Target, the carrier domain-containing protein from Vibrio caribbeanicus: MNSVIDLAEYICKFIIYIRPEYSSITEVPLNDTLDDLGIESMDIVELQVCLLDEHHFDLSDYAHENIFNKTILELSELIFDDICQAA

Starting minibinder: NAFIDKLERFIRRIRRLRPRLEKYPKVIQMHMDFLIDMLRKEYAAVLAEAGRPGEAERNVKRFKAAFEASDDKVEAILEMLEEVLRRVKAL

Folding the sequences together gives this model.
């Protein structure tokens, strides 16, 4: 991850992978919240496992945040420094 | 039924994810916390509509105790979801 935008693209690609109804998305939906995209708690748990396996980053440290109110960009801004440090 | 579909989807995905999820106790705990919130809202609503208000919270307390006592935290989550699924289907 070299930028907040790179991280936002990573998360967007993950969402497309787990949600076939989003397969037609060609751009990161930066203005829709996770709630707007229909993201559920199970999607977050699955993302968190991927972040731990691949980046050694534990998203559970942000469990007190209402991340479903956030856009993909806002979530990326929130956690970017920590993901880069954990890598 | 949207709640039944959600439960079946969650159970299937947890079973698929289990070999990776088992490695991460903090993730398992966060998932349990998310699920308890879901039960207090959605399961409680289903039970209230069926004439059983208050029953969800008693079930939730029992599920939390079983999870805390369990040697296999992921299995405890699955057993909880399977029981809720059975109860809702029986309404």
């Amino acid at each position: 991850m070299n930028s907040v935008i790179d991280l936002a693209e990573y998360i967007c690609k993950f969402i497309i992978y787990i949600r076939p109804e989003y397969s037609s998305i060609t751009e990161v939906p930066l203005n829709d919240t996770l709630d707007d995209l229909g993201i559920e708690s199970m999607d977050i748990v699955e993302l968190q496992v991927c972040l731990l396996d691949e980046h050694h980053f534990d998203l559970s440290d942000y469990a007190h945040e209402n991340i479903f109110n956030k856009t993909i960009l806002e979530l990326s801004e929130l956690i970017f420094d920590d993901i880069c440090q954990a890598a | 039924n949207a709640f039944i579909d959600k439960l079946e989807r969650f159970i299937r995905r947890i079973r698929r994810l289990r070999p990776r999820l088992e490695k991460y106790p903090k993730v398992i705990q966060m998932h349990m916390d998310f699920l308890i919130d879901m039960l207090r809202k959605e399961y409680a609503a289903v039970l209230a509509e069926a004439g059983r208000p208050g029953e969800a919270e008693r079930n939730v307390k029992r599920f939390k105790a079983a999870f805390e006592a369990s040697d296999d935290k992921v299995e405890a989550i699955l057993e909880m979801l399977e029981e809720v699924l059975r109860r809702v289907k029986a309404l």

Every structure and outcome here is a model's prediction, and none comes from an experiment.

## Mutant 1

Q: With R16→K and Y24→W, is the binder predicted to hold the target more tightly than the reference (the best design so far, initially the starting one)?

A: No, about as tightly. The binder's loop residue Y24 rests against target V49, L52 and D53 and hydrogen-bonds to D53. W24 gives up V49 but keeps the rest, so another large aromatic with a hydrogen-bond donor seems acceptable. In the binder's first helix, R16 only grazes target E46, and K16 makes no lasting contact. Neither edit is kept.

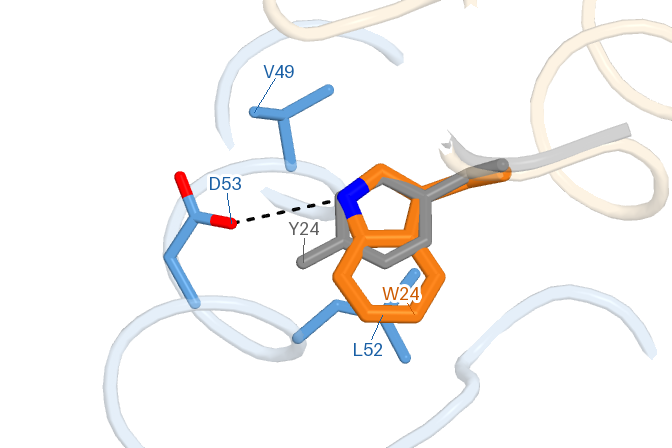
Y24→W beside target V49, L52 and D53, with the old side chain gray, the new one orange and target residues blue. Throughout, dashed lines are the polar contacts of just the one model drawn; some don't hold up in repeat predictions, and the text doesn't count them.

## Mutant 2

Q: Going by the prediction, what is the call on R20→N with V27→S: keep, cut or indifferent?

A: Cut; predicted binding worsens. In the binder's first helix, N20 still touches target V49 but loses R20's salt bridge to target D53. In the second helix, S27 replaces valine's nonpolar contact with a hydrogen bond to target Q48. Either polar substitution could be responsible.

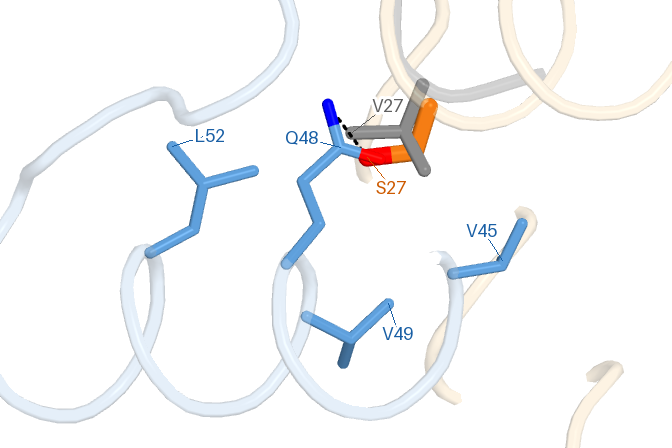
V27→S among target V45, Q48, V49 and L52.

## Mutant 3

Q: Up, down or flat: how does L17→K affect predicted binding?

A: Down, sharply. L17, in the binder's first helix, lies against M42, E46 and V49 on a target helix. With lysine, the model cannot place the binder reliably. Although E46 is acidic, a charge probably sits badly between the nonpolar M42 and V49. L17 stays.

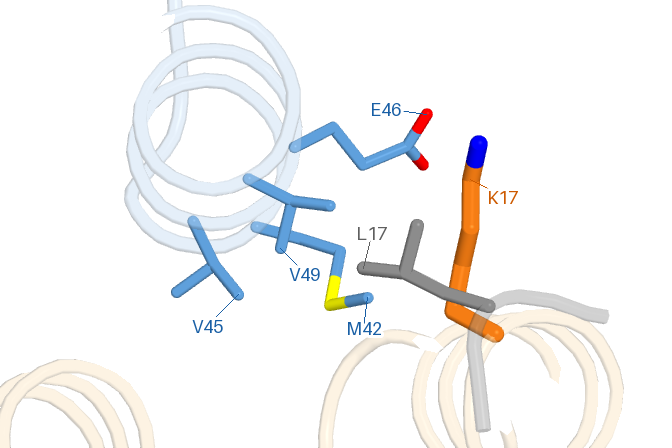
L17→K near target M42, V45, E46 and V49.

## Mutant 4

Q: Is the mutant with I11→T and K23→R expected to bind more tightly than the reference?

A: No, about equally. Binder position 11 has no persistent target contact with either side chain. At the end of the first helix, R23 reproduces K23's salt bridge to target D53, suggesting that either positive residue serves. The reference stands.

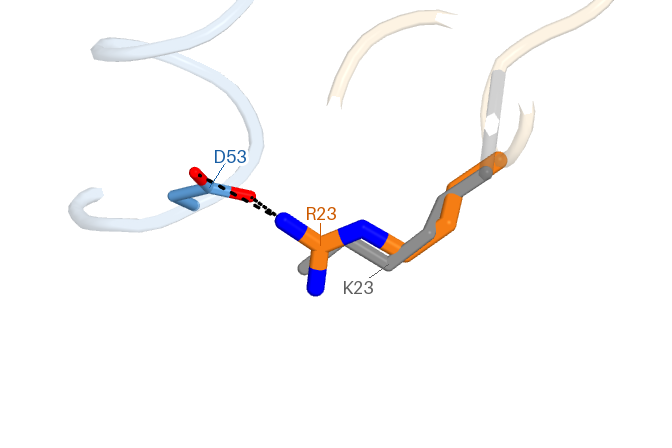
K23→R next to target D53.

## Mutant 5

Q: Should K23→Y with Y24→L be kept, cut or treated with indifference?

A: Cut; predicted binding worsens greatly, and the binder's placement becomes uncertain. Tyrosine cannot form K23's salt bridge to target D53, and leucine cannot supply Y24's hydrogen bond to it. Removing both partners of that aspartate is a plausible cause, though the edits are not separated.

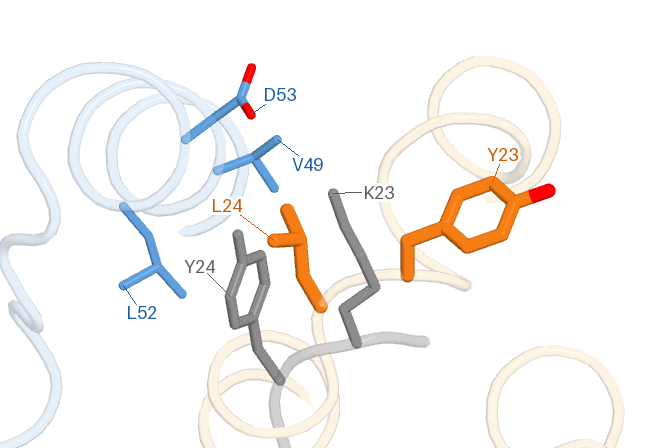
Y24→L and K23→Y by target V49, L52 and D53.

## Mutant 6

Q: Does F34→Y send predicted binding up or down, or leave it flat?

A: Flat. F34, in the binder's second helix, leans on target S41 and I44. Y34 keeps S41 and trades I44 for F68. The site appears to accept either ring, with no evident benefit from the hydroxyl, and F34 remains.

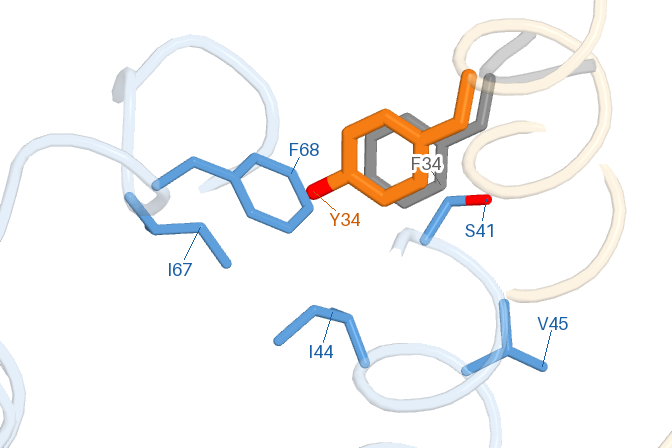
F34→Y amid target S41, I44, V45 and F68.

## Mutant 7

Q: Do R16→M and Y24→H give tighter predicted binding than the reference?

A: No, weaker, and no dependable arrangement of the complex emerges. Binder R16 has little contact to lose, which casts suspicion on position 24. Histidine may be too small and polar to cover target V49 and L52 while reaching D53. Both edits are dropped.

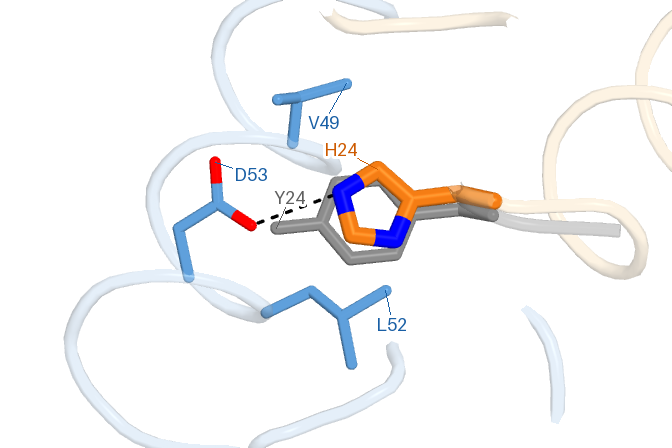
Y24→H facing target V49, L52 and D53.

## Mutant 8

Q: Keep, cut or indifferent: what does the model say about R20→Y with K26→Y?

A: Cut; predicted binding is much worse. In the reference, binder R20 pairs with target D53, and K26, early in the second helix, with target D58 and D61. The tyrosines remove these charges and add bulky rings. Crowding is possible, but the mutant's docking is too uncertain to show it.

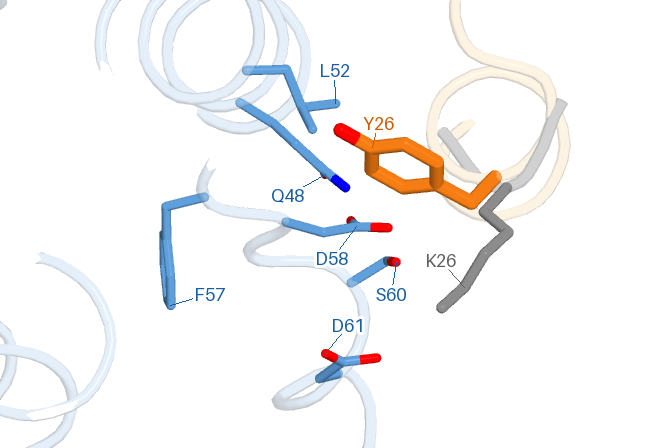
K26→Y, laid onto the reference's pose, near target L52, D58, S60 and D61.

## Mutant 9

Q: Is predicted binding up, down or flat with R16→F and R20→F?

A: Down, by a wide margin, with no trustworthy binding position. Two large rings replace the binder arginines facing target E46 and D53, and may suit that acidic surface poorly. Both mutants with an aromatic at position 20 fare badly, although each has a second edit. The reference is unchanged.

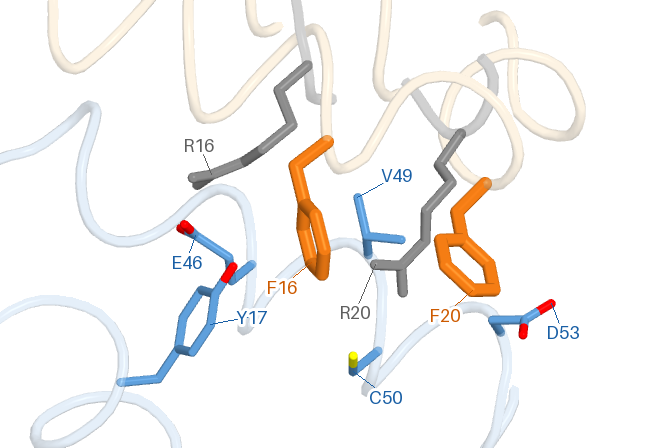
R20→F and R16→F opposite target E46, V49, C50 and D53.

## Mutant 10

Q: Is the K26→V mutant predicted to bind more tightly than the reference?

A: Yes, more tightly. The binder gives up its salt bridges to target D58 and D61, and V26 only brushes L52, D58 and S60. Elsewhere, binder H31 gains contact with target M42 and F34 with H64, while binder D37 nears the similarly charged E65. A compact side chain may let the second helix settle better, and exposed salt bridges often contribute little. This mutant becomes the reference.

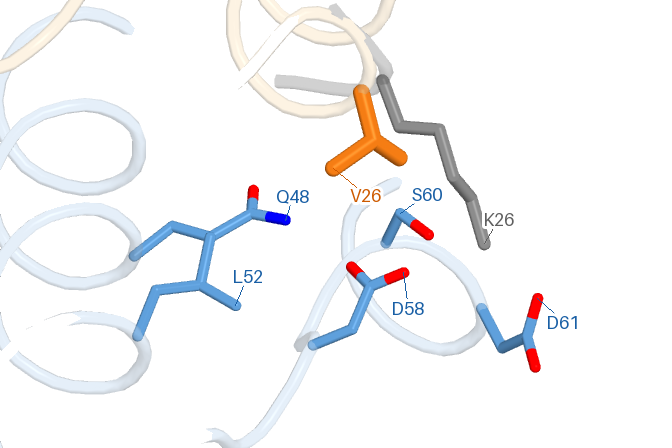
K26→V close to target L52, D58, S60 and D61.

## Mutant 11

Q: What is the call on R20→Q: keep, cut or indifferent?

A: Cut; modelled binding worsens. Like asparagine earlier, binder Q20 retains target V49 without the salt bridge to D53. Farther away, binder K41 loses a salt bridge to target E65. A neutral amide seems a poor trade here, perhaps because it brings polar bulk without a compensating charge pair.

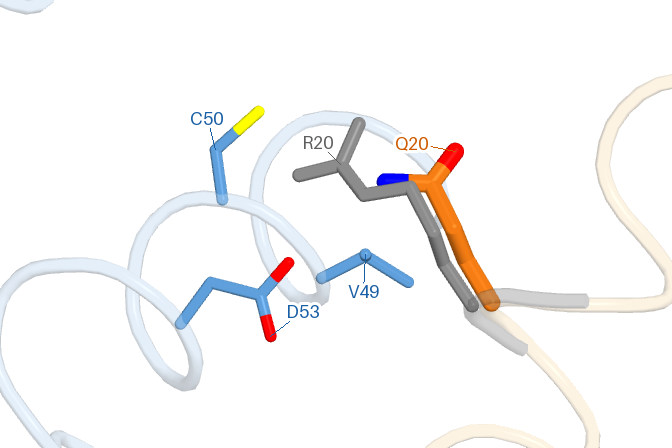
R20→Q alongside target V49, C50 and D53.

## Mutant 12

Q: Answer up, down or flat: what do I14→H and M30→Q do to predicted binding?

A: Up. In the binder's first helix, H14 touches target M42 more lightly than I14 does. In the second, M30 spreads over target I44, V45, Q48 and A63, whereas Q30 concentrates on the loop residue A63 and hydrogen-bonds to its backbone. That bond may offset the lost packing, but neither edit is tested alone. Both enter the reference.

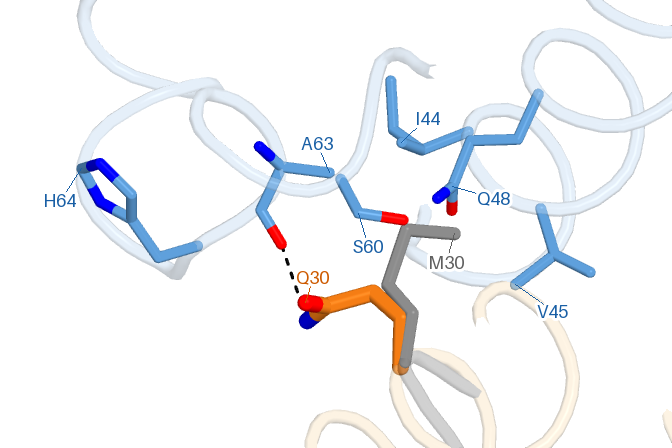
M30→Q surrounded by target I44, V45, Q48 and A63.

## Mutant 13

Q: With R20→A, V27→A and Q30→M, is the binder expected to bind more tightly than the reference?

A: Yes, more tightly. Binder A20 loses the salt bridge to target D53 and just skims V49, so that bridge is dispensable in this setting. A27 exchanges firm contact with target Q48 for light touches on V45, Q48, V49 and L52. The restored M30 forfeits the backbone hydrogen bond but covers target I44, V45, Q48, L59, S60 and A63. Binder V26 gains target L52, while L17 slips off M42 and V49. Small, helix-favoring alanines may let the surfaces fit differently, though credit belongs to the set. All three are carried forward.

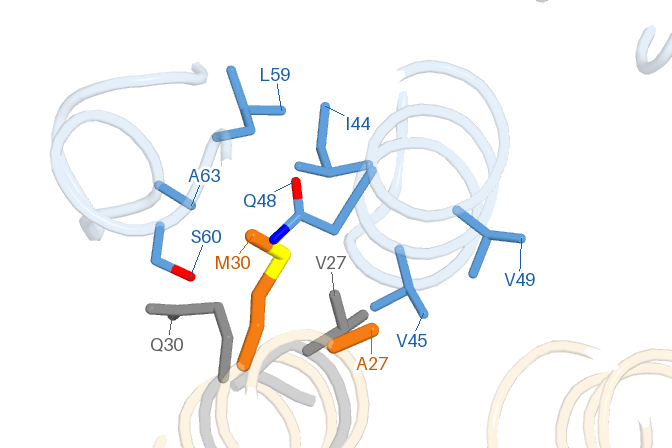
Q30→M and V27→A against target I44, V45, Q48, V49 and A63.

## Mutant 14

Q: On the prediction, is Y24→R one to keep, one to cut or a matter of indifference?

A: Cut; predicted binding collapses, and the model finds no convincing placement. Arginine could in principle pair with target D53, but lacks the binder tyrosine's ring for covering V49 and L52. With tryptophan tolerated earlier, this single edit suggests that a large aromatic matters more than a complementary charge.

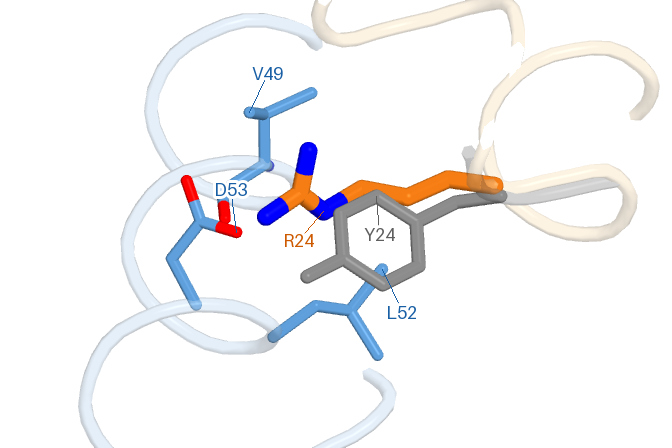
Y24→R, overlaid on the reference's pose, by target V49, L52 and D53.

## Mutant 15

Q: Which way does predicted binding go with H14→D, K23→I and F34→T: up, down or flat?

A: Down, steeply, leaving the complex poorly defined. Binder D14 brings negative charge near target M42 on an already acidic face, and I23 cannot pair with target D53. T34 removes a ring that now contacts target S41, I44, A63 and F68. Any of these could hurt, and none is kept.

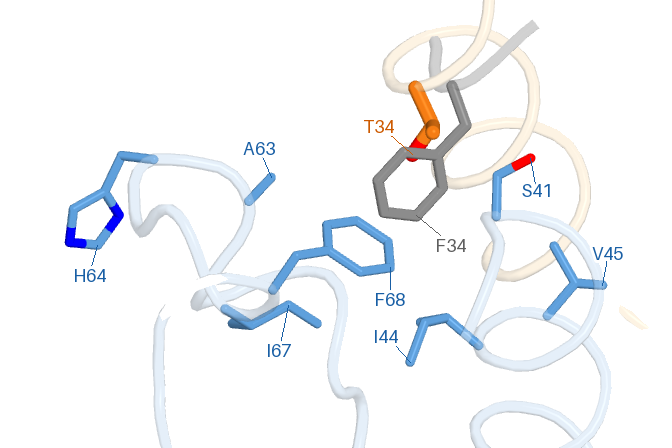
F34→T near target S41, I44, A63 and F68.

## Mutant 16

Q: Do F10→L and K41→R make the binder's predicted hold tighter than the reference's?

A: No, far looser. F10, in the binder's first helix, sits against target E40 and M42, while K41, in the second, pairs with target E65. Neither replacement maintains a contact. Binder L17 regains target M42, but M30 loses L59 and S60. Leucine may lack the ring's reach, though the conservative K41→R cannot be cleared. Both edits are discarded.

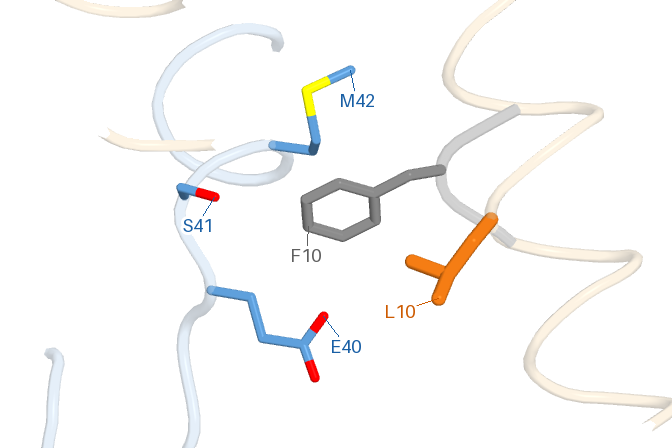
F10→L beside target E40, S41 and M42.

## Mutant 17

Q: Give a call on R13→N, Y24→D and F34→Y: keep, cut or indifferent?

A: Cut; expected binding worsens drastically, with no credible docking. Binder R13, in the first helix, touches target M42 and forms salt bridges to D43 and E46, which asparagine cannot do. D24 removes the ring and sets a negative charge by target D53. F34→Y is neutral alone in the starting design, so the other two edits are likelier causes.

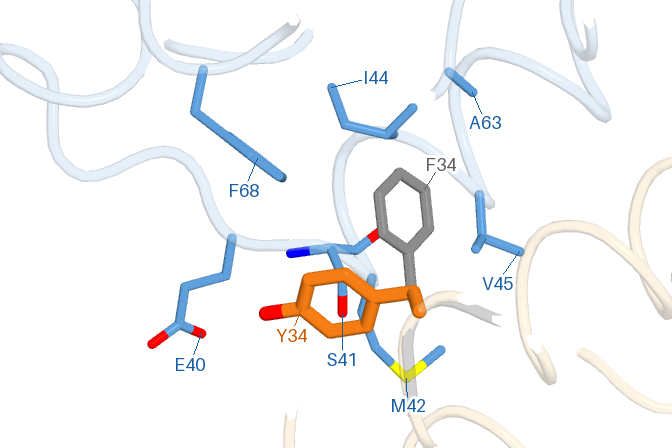
F34→Y, superimposed on the reference's pose, among target S41, I44, A63 and F68.

## Mutant 18

Q: Up, down or flat: how do R16→L and M30→T affect modelled binding?

A: Up. Binder R16 has by now formed a salt bridge to target E46, whereas L16 makes no sustained contact. T30 exchanges methionine's broad coverage for contact and a hydrogen bond with target Q48, and binder V26 loses target L52. The new bond may help, or leucine may steady the first helix, but the contacts do not clearly explain the gain. The pair joins the reference.

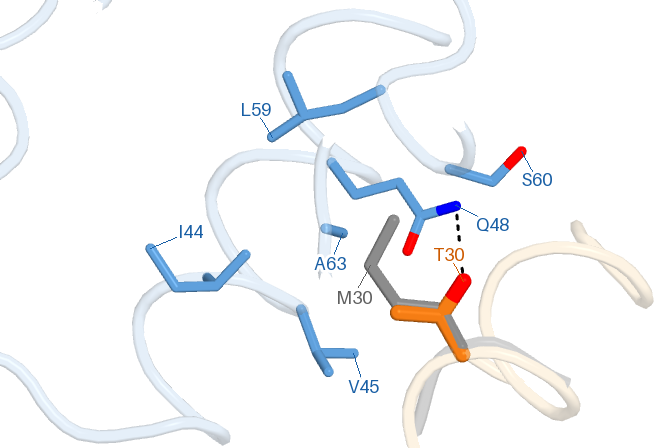
M30→T near target I44, V45, Q48 and A63.

## Mutant 19

Q: Is the mutant with R13→I, L17→F and Y24→E predicted to bind more tightly than the reference?

A: No, much less tightly, and its position on the target is unresolved. Binder I13 cannot bridge to target D43 and E46, F17 adds bulk where leucine meets target E46, and E24 replaces the ring with a charge likely to repel target D53. The blame cannot be divided, and the reference stays.

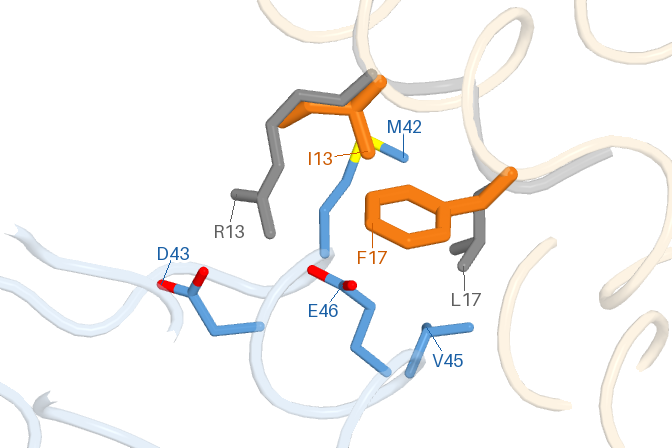
R13→I and L17→F, laid onto the reference's pose, facing target M42, D43, V45 and E46.

## What the target wants

The best design is mutant 18, which carries I14→H, R16→L, R20→A, K26→V, V27→A and M30→T. Its interface is modelled with confidence, and its predicted binding is far better than the starting design's.

Final sequence: NAFIDKLERFIRRHRLLRPALEKYPVAIQTHMDFLIDMLRKEYAAVLAEAGRPGEAERNVKRFKAAFEASDDKVEAILEMLEEVLRRVKAL

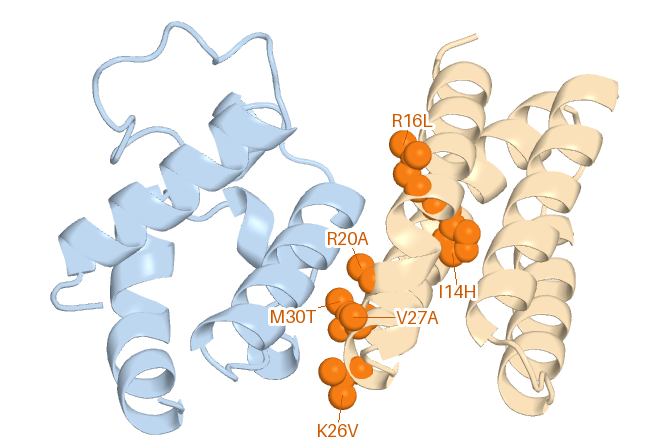
The final complex, with the target pale blue, the binder pale orange and side chains that differ from the start as orange spheres.

The predictions favor a binder that covers the target's nonpolar patches and meets the surrounding acids with positive charges. Binder position 24 needs a large aromatic, tyrosine or tryptophan, that lies on target L52 and hydrogen-bonds to D53. Leucine suits position 17, against target E46, and F or Y suits position 34, near target S41, I44 and F68. F10 over target E40 and M42 is best retained, though it is never changed alone.

The charge pairs that persist are binder R13 with target D43 and E46, K23 (or arginine) with D53, and K41 with E65. Binder R9 with target E40, and H31 against M42 and V45, also remain but go untested.

Compact residues do well at binder positions 20, 26 and 27, with only K26→V shown to help alone, so not every salt bridge deserves saving. Position 30 accepts either methionine's packing or a hydrogen bond from glutamine or threonine. The predictions argue against lysine at 17, smaller or charged residues at 24, and amides at 20. Less directly, they also discourage aromatics at 20 and added negative charge facing this acidic target.